Researcher: The binder covers a patch of strands and neighbouring loops on a phage tail protein from Nostocales. It is an antibody Fv, and these are the sequences.

Target: MKPIRQGDVILLPVQQVEGQKIPHLTLAEGEVTGHKHRITEGNAELYEKDSTLYLRVFSESALLAHEEHKAISIPQGDWMVKIQREYEPEGWRYVAD

Starting design: VH: EVQLVESGGGLVQPGGSLRLSCAASGFTIRDYGIHWVRQAPGKGLEWVAKIWIGNDEKYYADSVKGRFTISADTSKNTAYLQMNSLRAEDTAVYYCSRLDLGLASLALAYWGQGTLVTVSS VL: DIQMTQSPSSLSASVGDRVTITCRASQDIDDDLAWYQQKPGKAPKLLIYSDDKLASGVPSRFSGSRSGTDFTLTISSLQPEDFATYYCQQANPDPPTTFGQGTKVEIK

Predicted complex (target, then binder):
């Protein structure tokens, strides 16, 4: 399965999620706008370990939405969340807890 | 096969209450948001409410806030719309609907056939 | 809330005619626009999502297009089964979603 992208958010397929479940489904939030990459449909859980987010999708798919990007469908499975900004690769920010 | 079947409509006096049901088959309602959309006789479509069961998020149109409550029972694979303090303007055919996540769109791909609610003295 | 202004409210056409229906959003909604067909006594049926993508089983005579906040549904050659009311809907990720007021297509 190939990586999936919405803007700066990248989902990488993994064999399993790691860390502790967190009580929300926001993958990233814009530092200036407050706009969110957020799961808005489906059955999924978000996990966090060492500042890295993992998404588990239990349903056939889940819908990842953002105010400024087209919604995308995330297949069932386990994913690691990466955020890659054009000029600041280490400026990635996950939304933990 | 995906199916949605509404029930519970009928004639009710103003100020009364009704509970509508949306029985789902061919999918698990925990996995999808369920919408209610209504259509007054001879009028257009009006979105009413949404429940995203997996995260227990509920949304309402301003016209029904405080009077209508959306809910679901996953063991019965059924969503509900509890309608209180009914008014004449609530008279409509009520549809339940769901999106198709494969389209990566919030367009409503599946619809029931509707149930008529008439609010009249 | 985003208002969807649909025009015309009704039209009369003959089988074989090219029919266009327009819908204007009160603000930028990107391509988050759907079109529905509704026949008397029936539930709406999704025709087009993401402003120009045909839903499964929808004939190719239906097409959608966008120019800024103006959206158009086109039926290239009207068929007898196309006499219906058509609705646009802004399908933005956040509620409330809103519908246009509808366009009734009648046989001339």
């Amino acid at each position: 399965m190939k990586p999936i992208r919405q803007g700066d958010v990248i989902l990488l397929p993994v064999q399993q999620v790691e860390g502790q479940k967190i009580p929300h489904l926001t993958l990233a939030e814009g530092e200036v706008t407050g706009h969110k990459h957020r799961i808005t449909e489906g059955n999924a859980e978000l996990y966090e370990k060492d500042s890295t987010l993992y998404l588990r999708v239990f349903s056939e798919s889940a819908l990842l939405a953002h105010e400024e990007h087209k919604a995308i469908s995330i297949p069932q499975g386990d994913w690691m969340v990466k955020i890659q900004r054009e000029y600041e690769p280490e400026g990635w920010r996950y939304v933990a807890d | 096969e995906v199916q949605l079947v509404e029930s519970g409509g009928g004639l009710v006096q103003p100020g009364g209450s009704l509970r509508l049901s949306c029985a789902a088959s061919g999918f698990t309602i925990r996995d999808y948001g369920i919408h209610w959309v209504r259509q007054a006789p001879g009028k257009g479509l009006e979105w009413v409410a949404k429940i995203w069961i997996g995260n227990d998020e509920k949304y309402y149109a301003d016209s029904v806030k405080g009077r209508f409550t959306i809910s679901a029972d996953t063991s019965k694979n059924t969503a509900y719309l509890q309608m209180n303090s009914l008014r004449a303007e609530d008279t409509a055919v009520y549809y339940c609907s769901r999106l198709d996540l494969g389209l990566a769109s919030l367009a409503l791909a599946y619809w029931g056939q509707g149930t008529l609610v008439t609010v009249s003295s | 809330d985003i208002q969807m202004t649909q025009s015309p409210s009704s039209l009369s056409a003959s089988v074989g005619d090219r029919v266009t229906i327009t819908c204007r959003a009160s603000q930028d909604i990107d391509d988050d626009l759907a079109w529905y067909q509704q026949k008397p006594g029936k539930a709406p049926k999704l025709l087009i999502y993401s402003d120009d993508k045909l839903a499964s089983g929808v004939p190719s005579r239906f097409s959608g297009s966008r120019s800024g906040t103006d959206f158009t549904l086109t039926i290239s050659s009207l068929q007898p089964e196309d006499f219906a009311t058509y609705y646009c809907q802004q399908a933005n990720p956040d509620p409330p979603t809103t519908f246009g007021q509808g366009t009734k297509v009648e046989i001339k």

Modeller: The patch centres on the target's Arg38 to Ala44, Ser61 to Ala65 and Lys70 to Ser73. H: and L: mark the binder's heavy and light chains, each numbered sequentially; unprefixed residues are the target's. All structures and binding effects here are model predictions, not laboratory measurements.

Researcher: The first trial is H:G33L/H:S105T. H:Gly33 in CDR-H1 hydrogen-bonds to Glu41 through its backbone, and H:Ser105 in CDR-H3 grazes Leu63.

Modeller: Predicted binding is weaker than for the parent, the best design so far. No reliable binding mode emerges. Leucine may crowd Glu41, though either edit could be responsible.

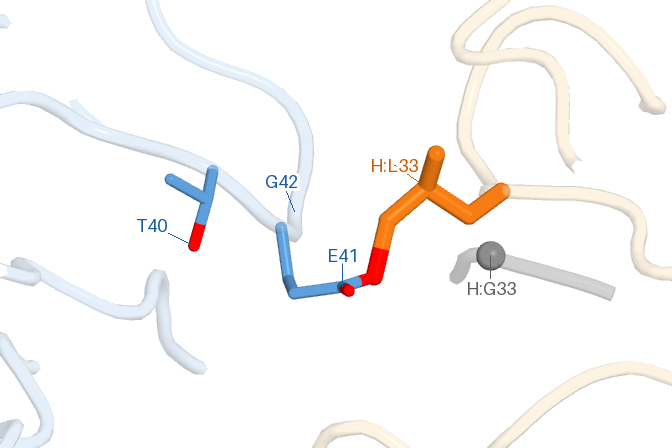
H:G33L beside Thr40, Glu41 and Gly42, with the old side chain gray, the new one orange and target residues blue. Each close-up shows one of several predicted models, with close polar atoms joined by dashes; a bond that most other predictions lack is treated as absent in the text.

Researcher: What about H:R30S? That CDR-H1 arginine rests against Asn43.

Modeller: It is predicted to destabilize the complex, and the antibody's placement becomes uncertain. Serine may be too short to reach Asn43.

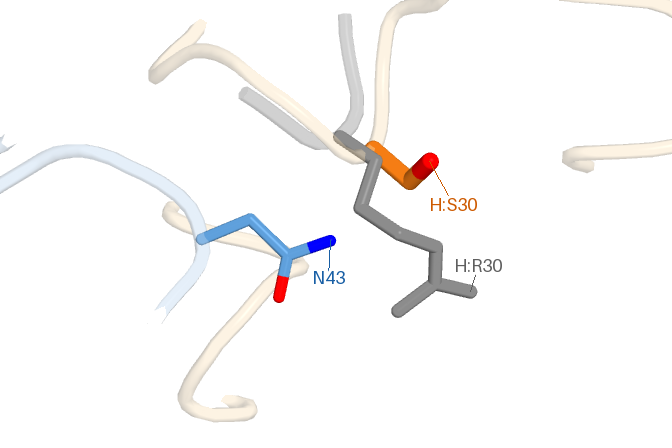
H:R30S near Asn43.

Researcher: Next is H:Y32H/L:P93N. H:Tyr32 brushes Glu41 and Glu60, while L:Pro93 in CDR-L3 lies against Ala65.

Modeller: Predicted binding is stronger, so this becomes the parent. H:His32 only brushes Glu41, and L:Asn93 has no consistent partner. L:Asp94 trades one like-charged neighbour, Glu67, for another, Glu41. These contacts don't explain the gain.

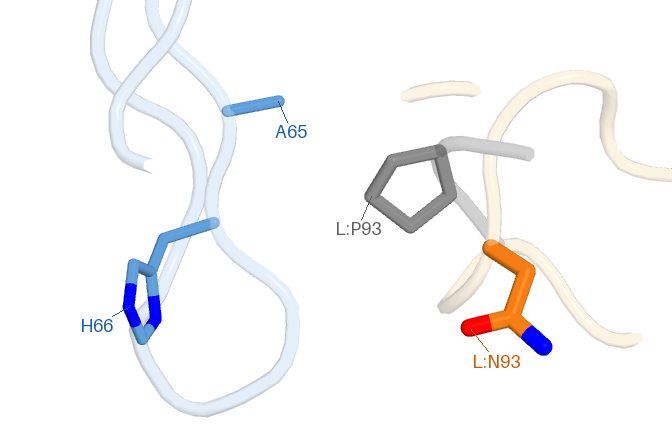
L:P93N near Ala65 and His66.

Researcher: And H:G102S/H:L106H, both in CDR-H3? The glycine makes no lasting contact, and the leucine sits against Leu63.

Modeller: The pair is predicted to stabilize the complex and is carried forward. H:His106 keeps the Leu63 contact and hydrogen-bonds to Thr40, while H:Ser102 lightly touches Ser61 and Ser73. L:Asn93 meets Ala65, L:Asp94 replaces H:Glu57 in a salt bridge with Arg38, and some Gly42 contacts go. Histidine plausibly suits a spot with both polar and hydrophobic neighbours, but neither edit is isolated.

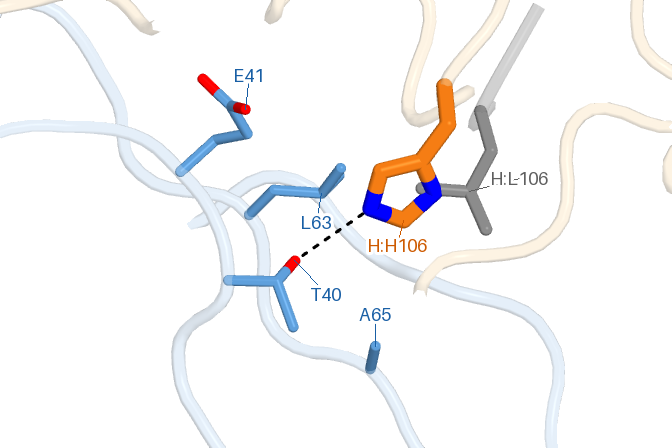
H:L106H among Thr40, Glu41, Leu63 and Ala65.

Researcher: Then H:H32G/H:S102F, replacing residues that skim Glu41 and the Ser61 and Ser73 pair, respectively?

Modeller: Predicted binding is much weaker, with no dependable arrangement. Phenylalanine may be too bulky beside those serines, or glycine may loosen CDR-H1.

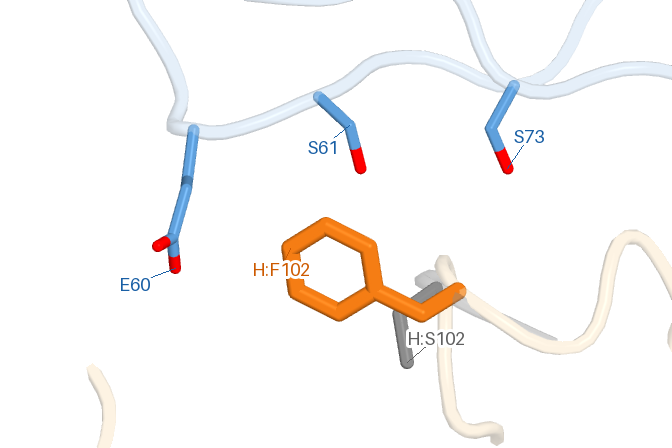
H:S102F near Glu60, Ser61 and Ser73.

Researcher: How does H:G33S/H:N55D fare? The glycine has its backbone bond to Glu41, and H:Asn55 in CDR-H2 leans on Leu25.

Modeller: It is predicted to destabilize the complex. H:Ser33 still hydrogen-bonds to Glu41, but H:Asp55 scarcely reaches Leu25, and H:Arg30 leaves Asn43. A charge beside leucine may be unwelcome, as may any side chain at H:33.

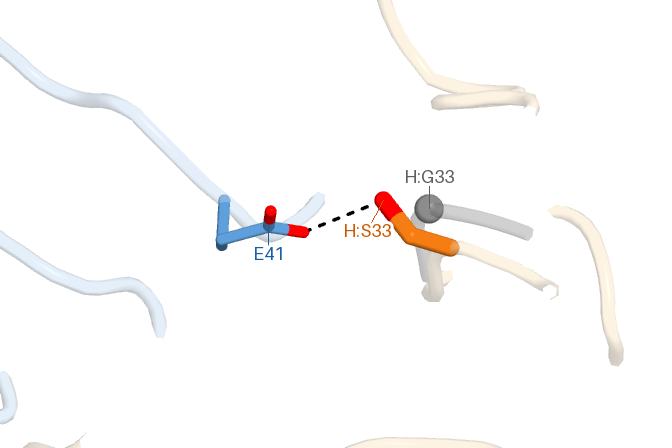
H:G33S beside Glu41.

Researcher: Consider H:K50N/H:L99M. H:Lys50 forms a salt bridge with Glu41, and H:Leu99 presses against the same residue.

Modeller: Predicted binding is far weaker, and the model cannot settle on a position. Removing the positive charge beside Glu41 is a plausible cause, though methionine could contribute.

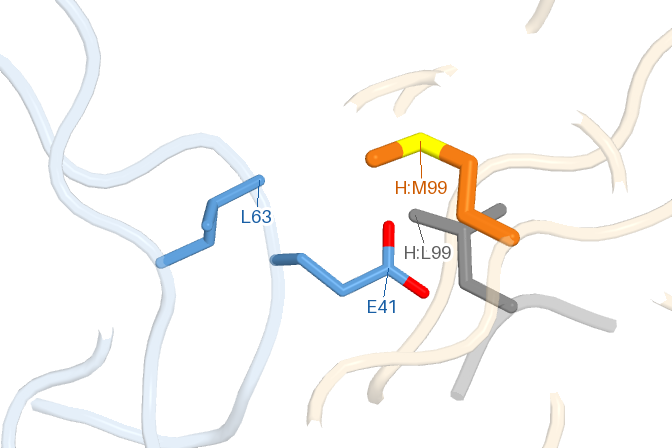
H:L99M near Glu41 and Leu63.

Researcher: What does H:G33E do alone, where the backbone bonds to Glu41?

Modeller: It is predicted to destabilize the complex greatly, leaving no trustworthy geometry. Glutamate would bring both bulk and like charge to Glu41. With the leucine and serine trials, this suggests little room there.

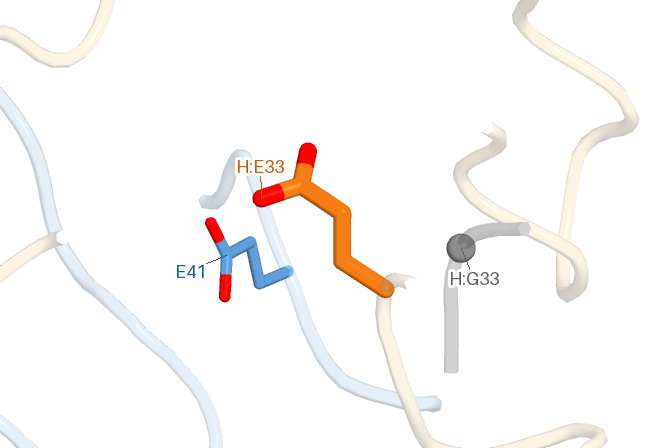
H:G33E beside Glu41.

Researcher: Now H:H106L/L:N93P, restoring two starting residues. The histidine bonds to Thr40 and contacts Leu63; the asparagine touches Ala65.

Modeller: Predicted binding is much weaker, and the docking is unresolved. Leucine cannot make the side-chain bond to Thr40, which may matter. Yet the starting design accommodates both residues, so their effect seems to depend on context.

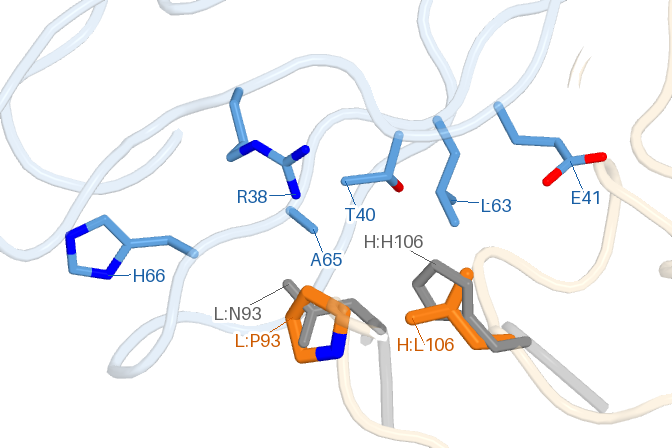
L:N93P and H:H106L near Arg38, Thr40, Glu41, Leu63, Ala65 and His66.

Researcher: What of H:D31E/H:S105R? H:Asp31 hydrogen-bonds to Asn43 and lies against Ser59, and H:Ser105 grazes Leu63.

Modeller: These are predicted to destabilize the complex severely, and no convincing fit is found. Glutamate may overreach Asn43, or arginine may sit poorly beside hydrophobic Leu63.

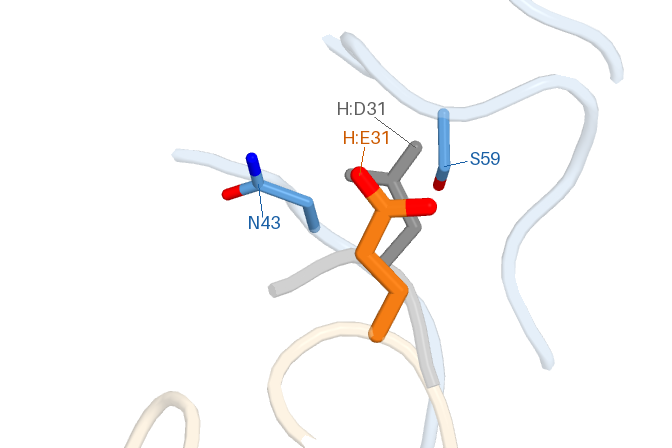
H:D31E near Asn43 and Ser59.

Researcher: Take H:G54E/H:S102L. H:Gly54 in CDR-H2 skims Gly42 and Ala44, as H:Ser102 does Ser61 and Ser73.

Modeller: Predicted binding is far weaker. H:Glu54 meets Asn43, H:Leu102 still only skims the serines, H:Trp52 regains Gly42 packing and H:Glu57 bridges to Arg38. The added contacts don't account for the loss. Bulk at H:102 is a suspect, as with phenylalanine, but neither is tried alone.

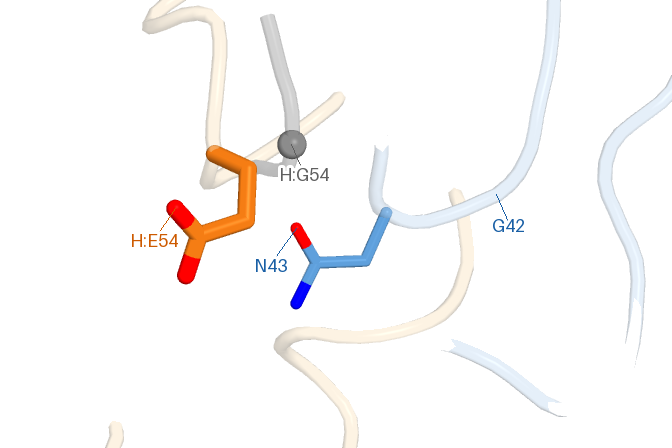
H:G54E near Gly42 and Asn43.

Researcher: And H:W52N/L:A91L? H:Trp52 covers Leu25, Ile39, Thr40 and Glu41 and bonds to the Gly42 backbone. L:Ala91 has no regular target contact.

Modeller: The pair is predicted to destabilize the complex. H:Asn52 keeps the Gly42 bond but loses Leu25 and Ile39, and L:Leu91 finds no partner. The antibody shifts, gaining contacts with Glu41, Lys70 and Ala71 while losing Asn43 and Ile72 packing and the H:His106 bond to Thr40. Asparagine probably cannot replace the broad hydrophobic ring.

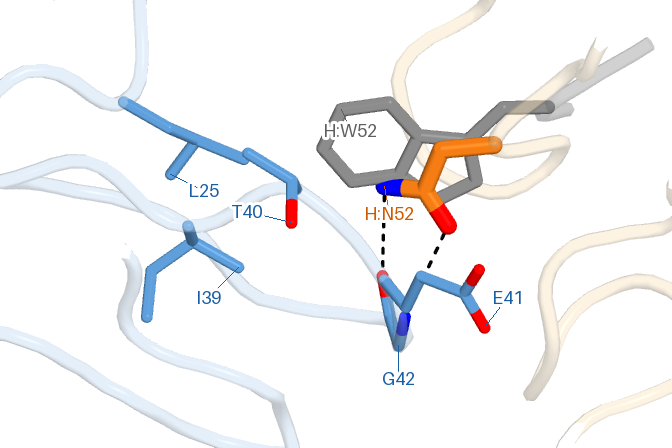
H:W52N among Leu25, Ile39, Thr40, Glu41 and Gly42.

Researcher: Next, H:G33S/H:L99W. Both old residues meet Glu41, the glycine by its backbone bond and the leucine by packing.

Modeller: Predicted binding is much weaker. Both new residues still engage Glu41, but H:Arg30 loses Asn43, H:His106 its Thr40 bond and L:Asn93 Ala65. Extra volume around Glu41 may push the neighbouring loops away.

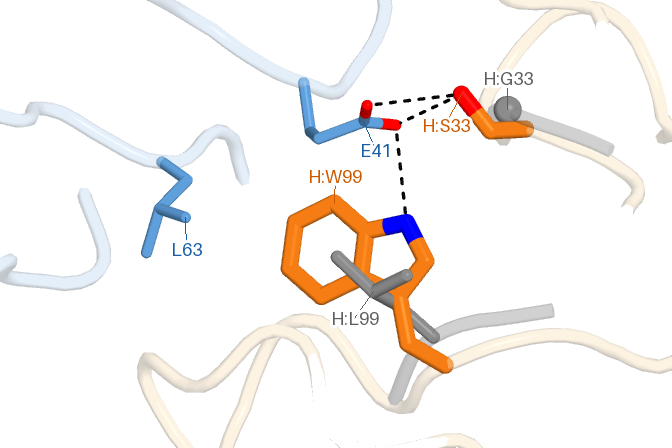
H:L99W and H:G33S near Glu41 and Leu63.

Researcher: How about H:L101P? This CDR-H3 leucine touches Glu41, and its backbone hydrogen-bonds to Ser73.

Modeller: It is predicted to stabilize the complex and becomes the parent. Proline keeps both contacts and adds Ser61 and Ala62. H:Lys50 bonds to the Thr40 backbone, H:Trp52 rests on Gly42, and H:Asp31 takes over packing against Asn43 from H:Arg30. The compact ring probably fits these small residues and steadies the loop.

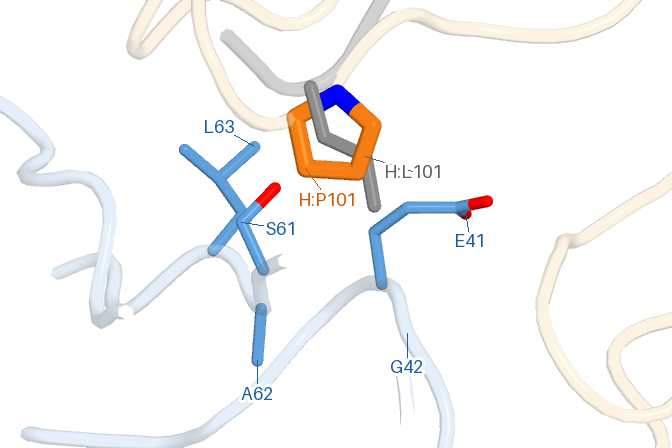
H:L101P among Glu41, Gly42, Ser61, Ala62 and Leu63.

Researcher: And H:E57D? In the current parent, this CDR-H2 glutamate again forms a salt bridge with Arg38.

Modeller: Predicted binding is weaker. H:Asp57 holds no target contact, although H:Asp31 gains a backbone bond to Gly42. Aspartate keeps the charge but, one carbon shorter, apparently falls short of Arg38.

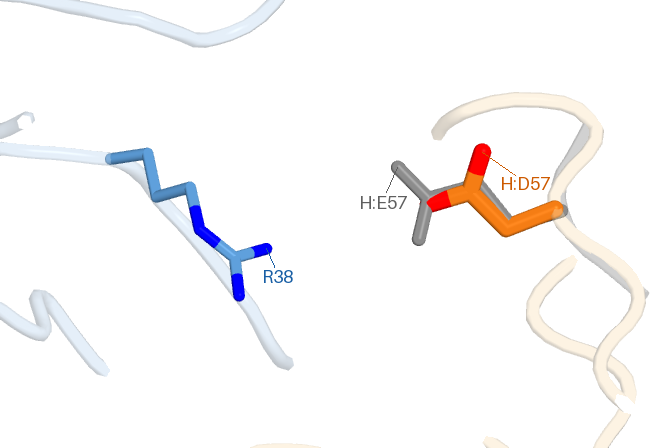
H:E57D near Arg38.

Researcher: Which design is best overall?

Modeller: The one carrying H:Y32H/H:L101P/H:G102S/H:L106H/L:P93N. Its predicted binding is far stronger than the starting design's, with moderate confidence in the interface.

Final design: VH: EVQLVESGGGLVQPGGSLRLSCAASGFTIRDHGIHWVRQAPGKGLEWVAKIWIGNDEKYYADSVKGRFTISADTSKNTAYLQMNSLRAEDTAVYYCSRLDPSLASHALAYWGQGTLVTVSS VL: DIQMTQSPSSLSASVGDRVTITCRASQDIDDDLAWYQQKPGKAPKLLIYSDDKLASGVPSRFSGSRSGTDFTLTISSLQPEDFATYYCQQANNDPPTTFGQGTKVEIK

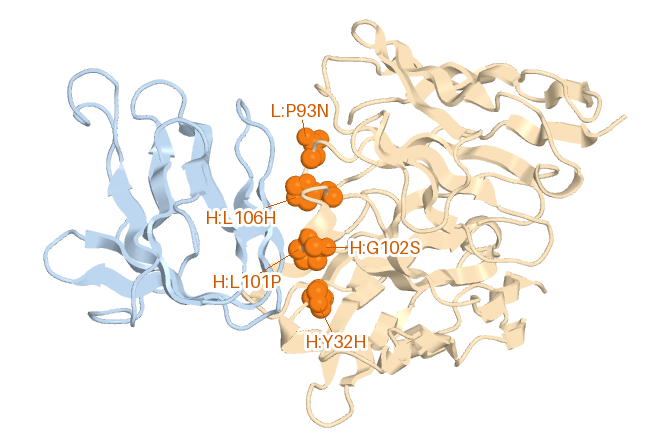
The whole final complex, with the target pale blue, the binder pale orange and side chains that differ from the start as orange spheres.

Researcher: What does this target want from a binder?

Modeller: The predictions favor a close fit around Glu41, with glycine at H:33, leucine at H:99 and compact proline at H:101. They favor a broad aromatic at H:52 over Leu25 and Ile39, lysine at H:50 and histidine at H:106 bonding to Thr40, and an acid at H:57 long enough to reach Arg38. At the edges, the best model has H:Asp31 bonded to Asn43, H:Ala104 against Ile72 and L:Asp31 paired with Lys70.

They disfavor glutamate at H:33, serine at H:30 and aspartate at H:57. More tentatively, since the evidence comes from paired edits, they argue against bulk at H:99 or H:102 and against giving up the charge at H:50 or the ring at H:52.